# Substitutions in an antibody Fv directed at a BTB domain-containing protein

The target is a BTB domain-containing protein from Acanthomorphata, with the sequence: MDMAHVASHGKLLLQRLHEQREMDFLCDITIMVRDVEFRAHRNILAAFSKYFSSQAEKGQEITTLDPEKVSRYALEKLLEFIYTGQMNLSRYVCEALMTVQTS

The starting Fv, numbered sequentially along each chain, is: VH: EVQLVQSGAEVKKPGSSVKVSCKASGGNFRIGSISWVRQAPGQGLEWMGVIFKIIKTTNYAQKFQGRVTITADESTSTAYMELSSLRSEDTAVYYCARRPPRSSGYDSWGQGTLVTVSS VL: NFMLTQPHSVSESPGKTVTISCTRSSGSIGSTYVQWYQQRPGSAPTTVIYENDKRPSGVPDRFSGSIDSSSNSASLTISGLKTEDEADYYCQSLDDSTLERVFGGGTKLTVL

A model of the two together, with the target as the first chain:
């Protein structure tokens, strides 16, 4: 058994899900910041964030974020991090996580 | 790449209604939003409203509230703008424009539809 | 609501640089993103700048956008002017309270 293949399974899966999001394939939630739409997968967001888990329990397919609490840029970086696990912008990701999880 | 093709020019009488179509091809019609923008002869661009097709939400400029209805038919990849109680000042070229998710800018514009309102 | 004021016309020679201003009457120009559209005579508009300073694919890098908070304005700058740049140019912003899109009055660019 190739241990490198076993250890990379989750990374490969996440890469495929990232590709699906880029193509709007099987996306089932829309996040609105002002009049701009962001598409994603509820199960991926809910696995990462209790805020989105709560939205999923309520059957929410649409979530509107307050641009004063979560900037559009911070949301873009958060979604990139969720789907790739790669980011050097910890302040923006942390700010978005703190806002989403505390409200 | 999404292309938008609009219905042909129309001549209407005051008090009537017009419904302009905007057919999309070459992309995923379901995602993004369709906006309507008009331009009276010799005048600038004027935003009328938008439909967000997936979330089934519309937003209309206050000036047109009550007179404009924007709809979309996913099965035909076509958006519609209906303007009622037409007046002579509604004479204009009517454009549809598409905006993809994650963007504030339009990436495609229809060719325009001239609507002339005269008695 | 607010208004976006543009000069009615500007002109400049081929090869030179022109800047078209877009001044917001109330509230901050930086509170939402600014787009710029080019409209040649008889044609539909096309987007040349979106989100303050981004160019769509196919728009040459001689088109640039900027925001100036001190004058509460946005600017479209076109360097290396070509005769094909002769068109009307519109800025556009978002009214944060109503989520309506507001266009400037337009600027006719003449390339002499």
């Amino acid at each position: 058994m190739d241990m490198a293949h076993v250890a990379s399974h989750g990374k490969l899966l996440l890469q495929r899900l990232h590709e699906q999001r880029e193509m709007d394939f099987l996306c089932d939630i829309t996040i609105m910041v002002r009049d701009v739409e962001f598409r994603a997968h509820r199960n991926i967001l809910a696995a990462f964030s209790k805020y989105f888990s709560s939205q999923a329990e309520k059957g929410q397919e649409i979530t509107t974020l307050d641009p004063e609490k979560v900037s559009r840029y911070a949301l873009e970086k958060l979604l990139e991090f969720i789907y790739t696990g790669q980011m050097n912008l910890s302040r923006y990701v942390c700010e978005a996580l703190m806002t989403v999880q505390t409200s | 790449e999404v292309q938008l093709v609009q219905s042909g020019a129309e001549v209407k009488k005051p008090g009537s209604s017009v419904k302009v179509s905007c057919k999309a091809s070459g992309g995923n019609f379901r995602i993004g939003s369709i906006s309507w923008v008009r331009q009276a002869p010799g005048q600038g661009l004027e935003w009328m409203g938008v439909i967000f097709k997936i979330i089934k939400t519309t937003n209309y400029a206050q000036k047109f509230q009550g007179r404009v209805t924007i709809t979309a038919d996913e099965s035909t990849s076509t958006a519609y703008m209906e303007l009622s109680s037409l007046r002579s000042e509604d004479t204009a070229v009517y454009y549809c424009a598409r905006r993809p998710p994650r963007s504030s800018g339009y990436d495609s514009w229809g060719q325009g539809t001239l609507v002339t309102v005269s008695s | 609501n607010f208004m976006l004021t543009q000069p009615h016309s500007v002109s400049e020679s081929p090869g030179k640089t022109v800047t078209i201003s877009c001044t917001r009457s109330s509230g901050s120009i930086g509170s939402t993103y600014v787009q710029w559209y080019q409209q040649r005579p008889g044609s539909a508009p096309t987007t040349v700048i979106y989100e303050n300073d981004k160019r769509p694919s196919g728009v040459p890098d001689r088109f640039s956008g900027s925001i100036d908070s001190s004058s509460n304005s946005a600017s479209l700058t076109i360097s290396g002017l070509k005769t094909e740049d002769e068109a009307d140019y519109y800025c556009q912003s978002l009214d944060d309270s109503t989520l309506e899109r507001v266009f400037g009055g337009g600027t006719k660019l003449t390339v002499l």

All structures and binding effects here are model predictions and may differ from what experiments would measure.

(1) Should the binder carry heavy proline 101 to arginine, its predicted affinity falls. In the parent sequence, this CDR-H3 proline rests against target Glu37. The candidate cannot be placed reliably on the target, so the cause is uncertain, although the loop may depend on the compact, rigid proline ring.

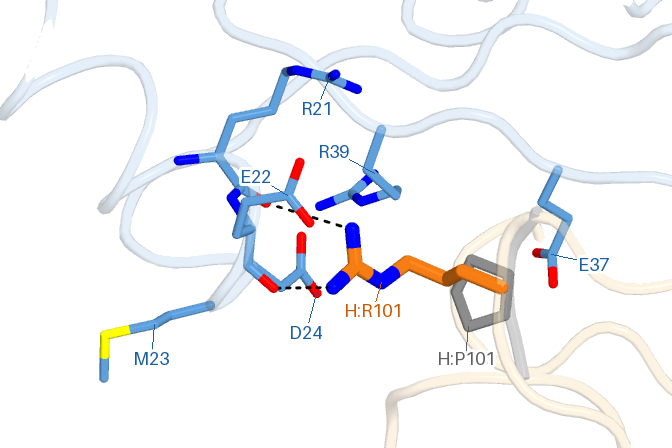
Heavy proline 101 to arginine is shown near target Glu37 and Arg39, with the old side chain gray, the new one orange and target residues blue. Throughout, dashed lines are the polar contacts of just the one model drawn; the description keeps to bonds found in a majority of the models.

(2) When light arginine 101 to serine is applied, modelled binding weakens greatly. The arginine, in CDR-L3, forms a salt bridge with target Asp35. No dependable complex emerges for serine, but a short, neutral side chain cannot supply that charge pair, which plausibly explains the loss.

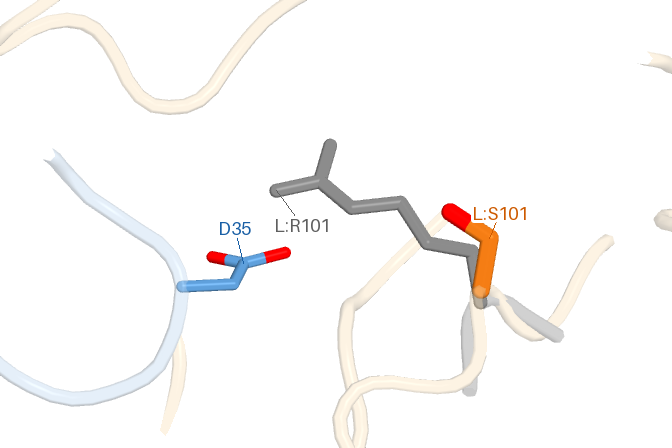
Light arginine 101 to serine is laid onto the parent pose beside target Asp35.

(3) The binder with light arginine 101 to glutamate is predicted to underperform the parent sequence by a wide margin. Its placement is again uncertain. Reversing the charge would replace the salt bridge to target Asp35 with two neighbouring acids, a likely source of repulsion. The arginine stays.

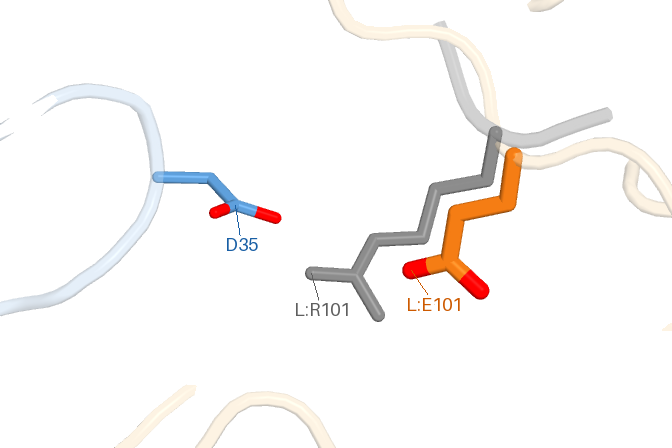
Light arginine 101 to glutamate is shown with target Asp35.

(4) Heavy glycine 32 to lysine appears highly detrimental to predicted binding. This CDR-H1 glycine only grazes target Glu37. A lysine might seem a natural partner for that acid, yet the candidate has no reliable bound arrangement. The position may lack room for a side chain or need the backbone freedom of glycine.

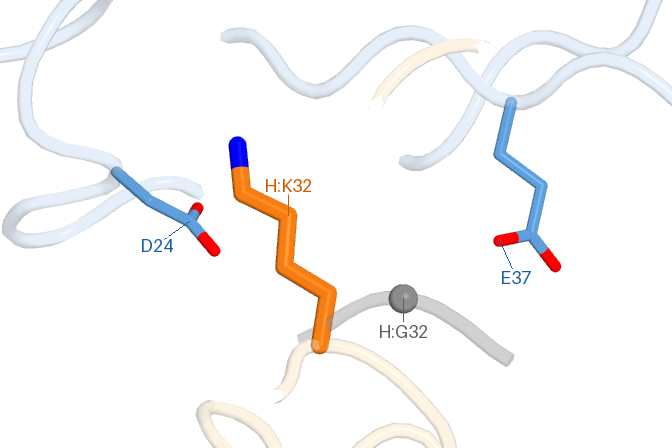
Heavy glycine 32 to lysine is shown with target Asp24 and Glu37.

(5) Binding to the target under heavy glycine 32 to tyrosine is expected to be severely impaired. Where the glycine lightly brushes target Glu37, the tyrosine yields no trustworthy geometry. Since a neutral ring and a flexible cation both fare badly, size or backbone conformation seems more important than charge, and the glycine is retained.

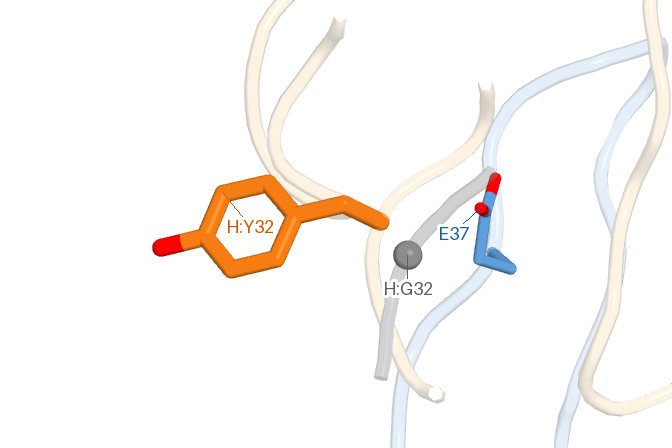
Heavy glycine 32 to tyrosine is shown with target Glu37.

(6) Should the binder carry heavy serine 104 to glutamate, its computed affinity rises, and this candidate becomes the parent sequence. The contacts do not readily explain the gain. The CDR-H3 serine hydrogen-bonds to target Arg72, whereas the glutamate gives up that bond and lies near the like-charged target Asp35. Elsewhere, heavy Arg99 stops packing against target Asp35, and light Lys54 is no longer close to target Arg72. Longer-range attraction between the new acid and that arginine may contribute.

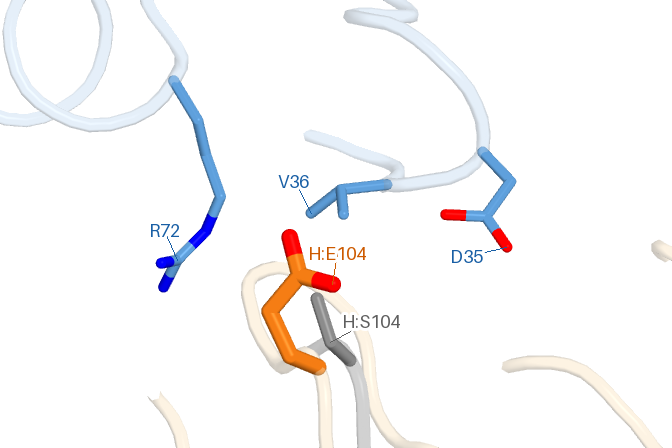
Heavy serine 104 to glutamate is shown with target Asp35, Val36 and Arg72.

(7) When light tyrosine 33 to phenylalanine is applied, predicted binding persists essentially unchanged. Both rings lie against target Arg72 from CDR-L1, suggesting that the hydroxyl contributes little. Phenylalanine also reaches target Tyr73, while light Lys54 comes back near the like-charged target Arg72. The substitution is not carried forward.

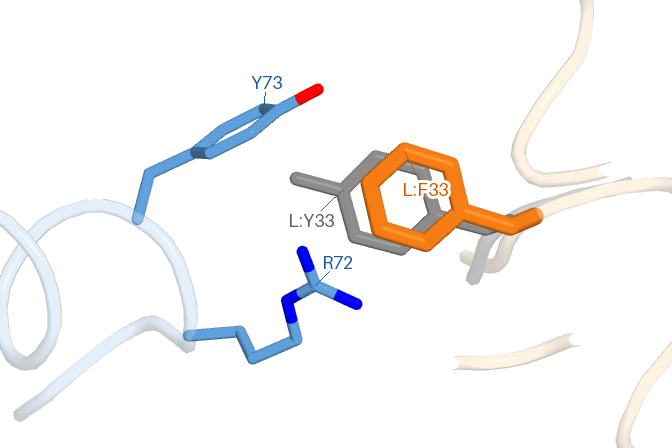
Light tyrosine 33 to phenylalanine is shown with target Arg72 and Tyr73.

(8) The binder with heavy phenylalanine 52 to leucine is predicted to underperform the parent sequence. The CDR-H2 ring spans target Met32, Asp35 and Glu37, of which leucine keeps only Asp35. Heavy Gly32 gains a backbone hydrogen bond to target Glu37, but heavy Ile55 loses its packing with target Thr30, heavy Pro101 its packing with target Glu37, and light Ser31 its backbone hydrogen bond to target Arg34. The broad ring, which is retained, probably helps seat several loops.

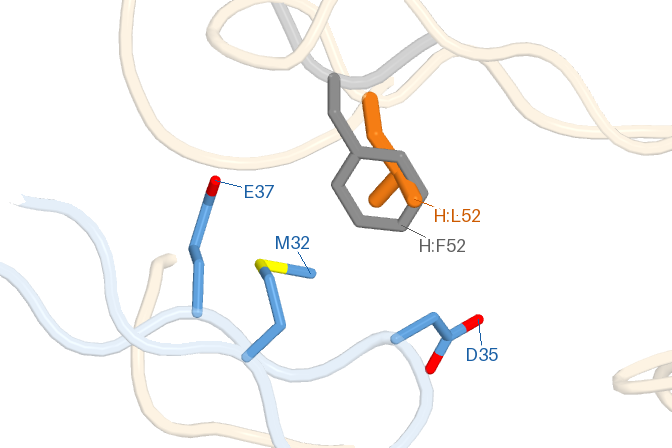
Heavy phenylalanine 52 to leucine is shown with target Met32, Asp35 and Glu37.

(9) Heavy glutamate 104 to glutamine appears detrimental to modelled binding. The amide removes the like-charge pairing with target Asp35 but makes only glancing contact with target Asp35, Val36 and Arg72. Because the two side chains are nearly the same size, the advantage of glutamate over both glutamine and serine probably lies in its charge.

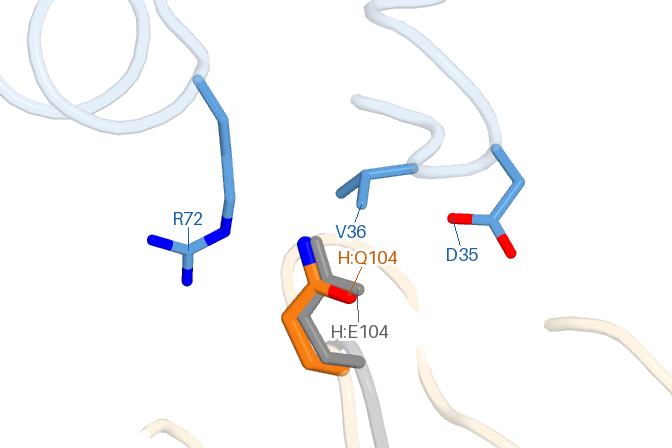
Heavy glutamate 104 to glutamine is shown with target Asp35, Val36 and Arg72.

(10) Binding to the target under light tyrosine 33 to glutamate is predicted to improve, and the substitution joins the parent sequence. Ring packing against target Arg72 gives way to a salt bridge with it. As phenylalanine offers no gain here, charge pairing is the likely benefit. It apparently outweighs the return of light Lys54 toward target Arg72 and the loss of packing between heavy Pro101 and target Glu37.

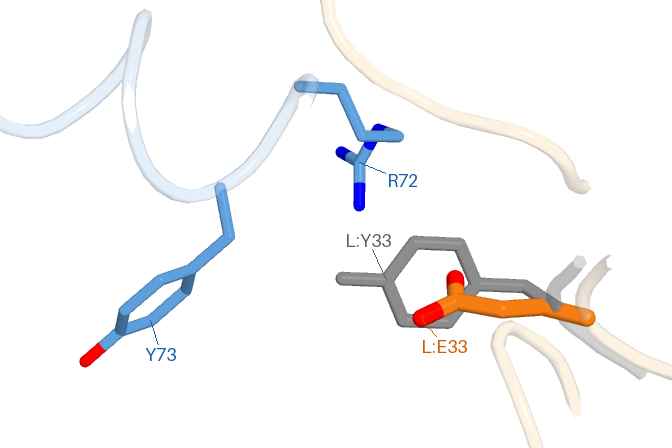
Light tyrosine 33 to glutamate is shown with target Arg72 and Tyr73.

(11) Should the binder carry heavy isoleucine 31 to leucine, its expected affinity holds roughly steady. Either CDR-H1 side chain leans on target Asp24, so the position of the branch seems to matter little. The parent sequence keeps isoleucine.

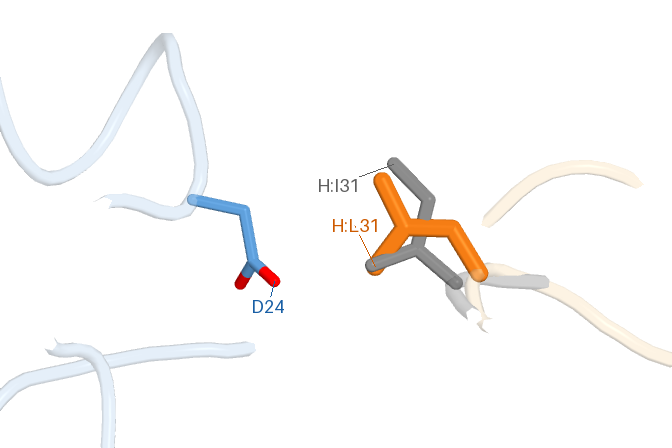
Heavy isoleucine 31 to leucine is shown with target Asp24.

(12) When heavy arginine 102 to glutamate is applied, modelled binding strengthens, giving a new parent sequence. The CDR-H3 arginine forms salt bridges with target Glu22 and Glu76 but sits close to target Arg21. Glutamate inverts this arrangement, pairing with Arg21 on its helix while lying near Glu76. Both residues pack against target Phe38 and use their backbone to hydrogen-bond with target Arg72 and the backbone of target Glu37. Complementing target Arg21 therefore seems worth more than the bridges surrendered.

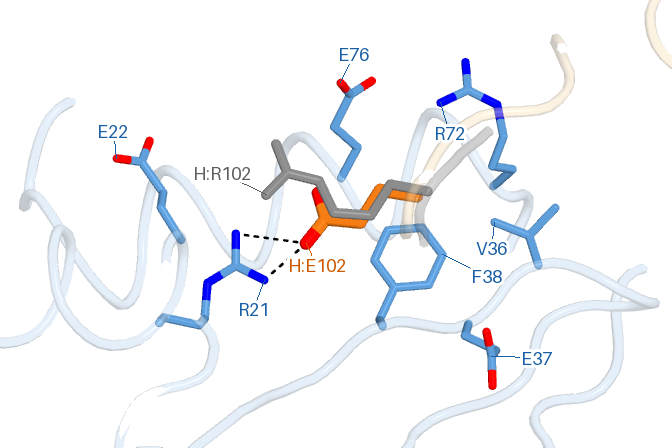
Heavy arginine 102 to glutamate is shown with target Arg21, Glu22, Phe38 and Glu76.

(13) The binder with heavy isoleucine 31 to leucine, now made in the updated background, roughly matches the parent sequence in predicted affinity. Packing against target Asp24 again survives the exchange, and isoleucine again remains.

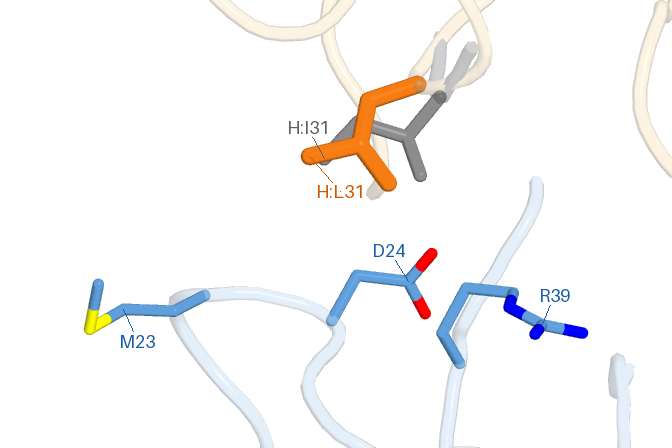
Heavy isoleucine 31 to leucine is shown with target Met23, Asp24 and Arg39.

(14) Heavy arginine 99 to lysine appears largely inconsequential for computed binding. In CDR-H3, lysine preserves the hydrogen bond to the backbone of target Asp35 but loses the salt bridge to its side chain. Other changes may compensate: heavy Gly32 gains a backbone hydrogen bond to target Glu37, and heavy Glu102 is no longer close to target Glu76. The arginine is kept.

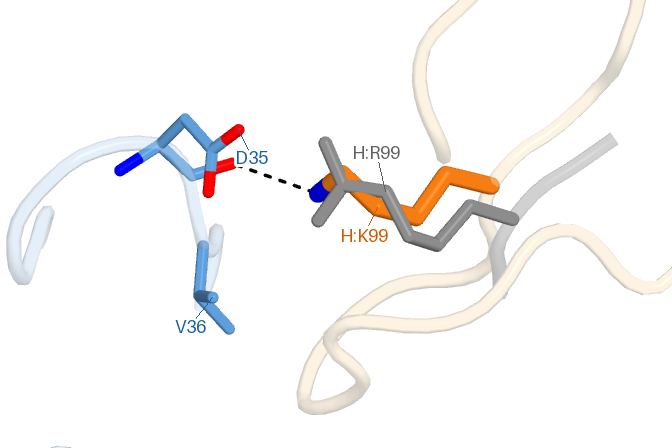
Heavy arginine 99 to lysine is shown with target Asp35 and Val36.

(15) Binding to the target under heavy glutamate 102 to tryptophan is predicted to be greatly impaired. Tryptophan keeps the backbone hydrogen bonds and lies against target Arg21, Phe38, Glu76 and Leu79, while heavy Glu104 gains a salt bridge to target Arg72. The bridge to target Arg21 disappears, however. Covering charged residues with a bulky ring may be costly, though the contacts only partly explain so large a decline. The glutamate stays.

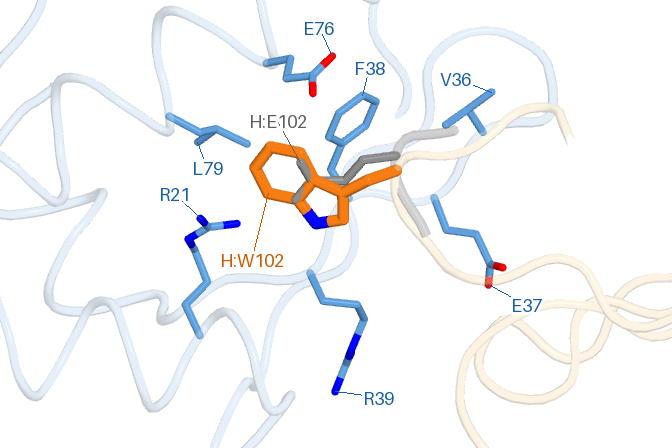
Heavy glutamate 102 to tryptophan is shown with target Arg21, Phe38, Glu76 and Leu79.

(16) Should the binder carry light aspartate 96 to glutamate, its predicted affinity stays about level. The CDR-L3 aspartate packs against target Arg34 and forms a salt bridge with it, whereas glutamate scarcely meets it. The contacts do not account for this tolerance, although the bridge may simply contribute little. The substitution is not adopted.

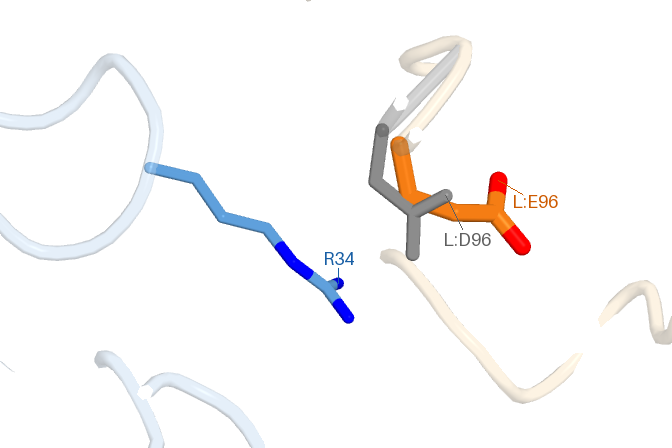
Light aspartate 96 to glutamate is shown with target Arg34.

(17) When light arginine 101 to histidine is applied, binding is expected to weaken, so the arginine remains. The shorter, mostly neutral histidine replaces the salt bridge to target Asp35 with a hydrogen bond. This remaining polar contact may explain why the loss is milder than with serine or glutamate, although those substitutions belong to an earlier parent sequence.

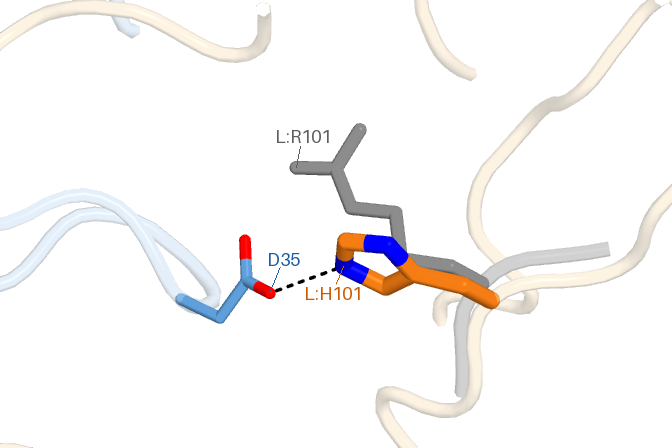
Light arginine 101 to histidine is shown with target Asp35.

The best design overall combines heavy serine 104 to glutamate, light tyrosine 33 to glutamate and heavy arginine 102 to glutamate. It is predicted to bind far better than the starting Fv, with moderate confidence in the modelled interface.

Its sequence is: VH: EVQLVQSGAEVKKPGSSVKVSCKASGGNFRIGSISWVRQAPGQGLEWMGVIFKIIKTTNYAQKFQGRVTITADESTSTAYMELSSLRSEDTAVYYCARRPPESEGYDSWGQGTLVTVSS VL: NFMLTQPHSVSESPGKTVTISCTRSSGSIGSTEVQWYQQRPGSAPTTVIYENDKRPSGVPDRFSGSIDSSSNSASLTISGLKTEDEADYYCQSLDDSTLERVFGGGTKLTVL

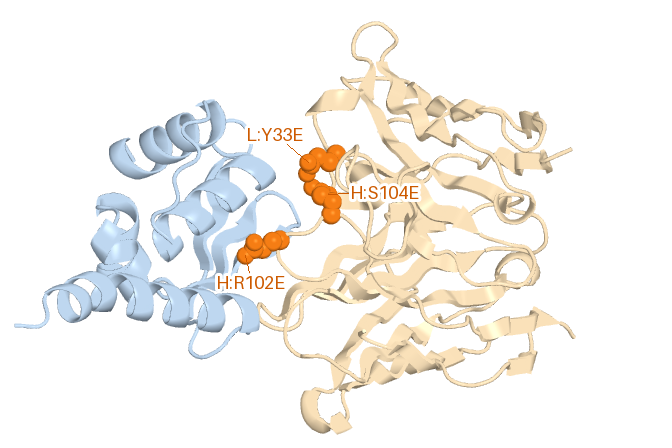
The whole final complex is shown with the target pale blue, the binder pale orange and the side chains that differ from the start as orange spheres.

Taken together, the predictions favor a binder that complements the target's charges locally. Glutamate is preferred at heavy 102, facing target Arg21, and at light 33, where it joins light Glu51 in pairing with target Arg72. It is also preferred at heavy 104, which rests against the same arginine in the final complex. Target Asp35 calls for arginine at light 101, while heavy 99 accepts either arginine or lysine. Shape matters as well, with phenylalanine favored at heavy 52, proline at heavy 101 and glycine at heavy 32. Heavy 31 tolerates either isoleucine or leucine, and light 96 either acid.

The predictions disfavor large side chains at heavy 32, arginine at heavy 101, leucine in place of the ring at heavy 52, and removal of the charge at light 101 or heavy 104. They also weigh against trading the acid at heavy 102 for tryptophan, even though the larger residue touches more of the target.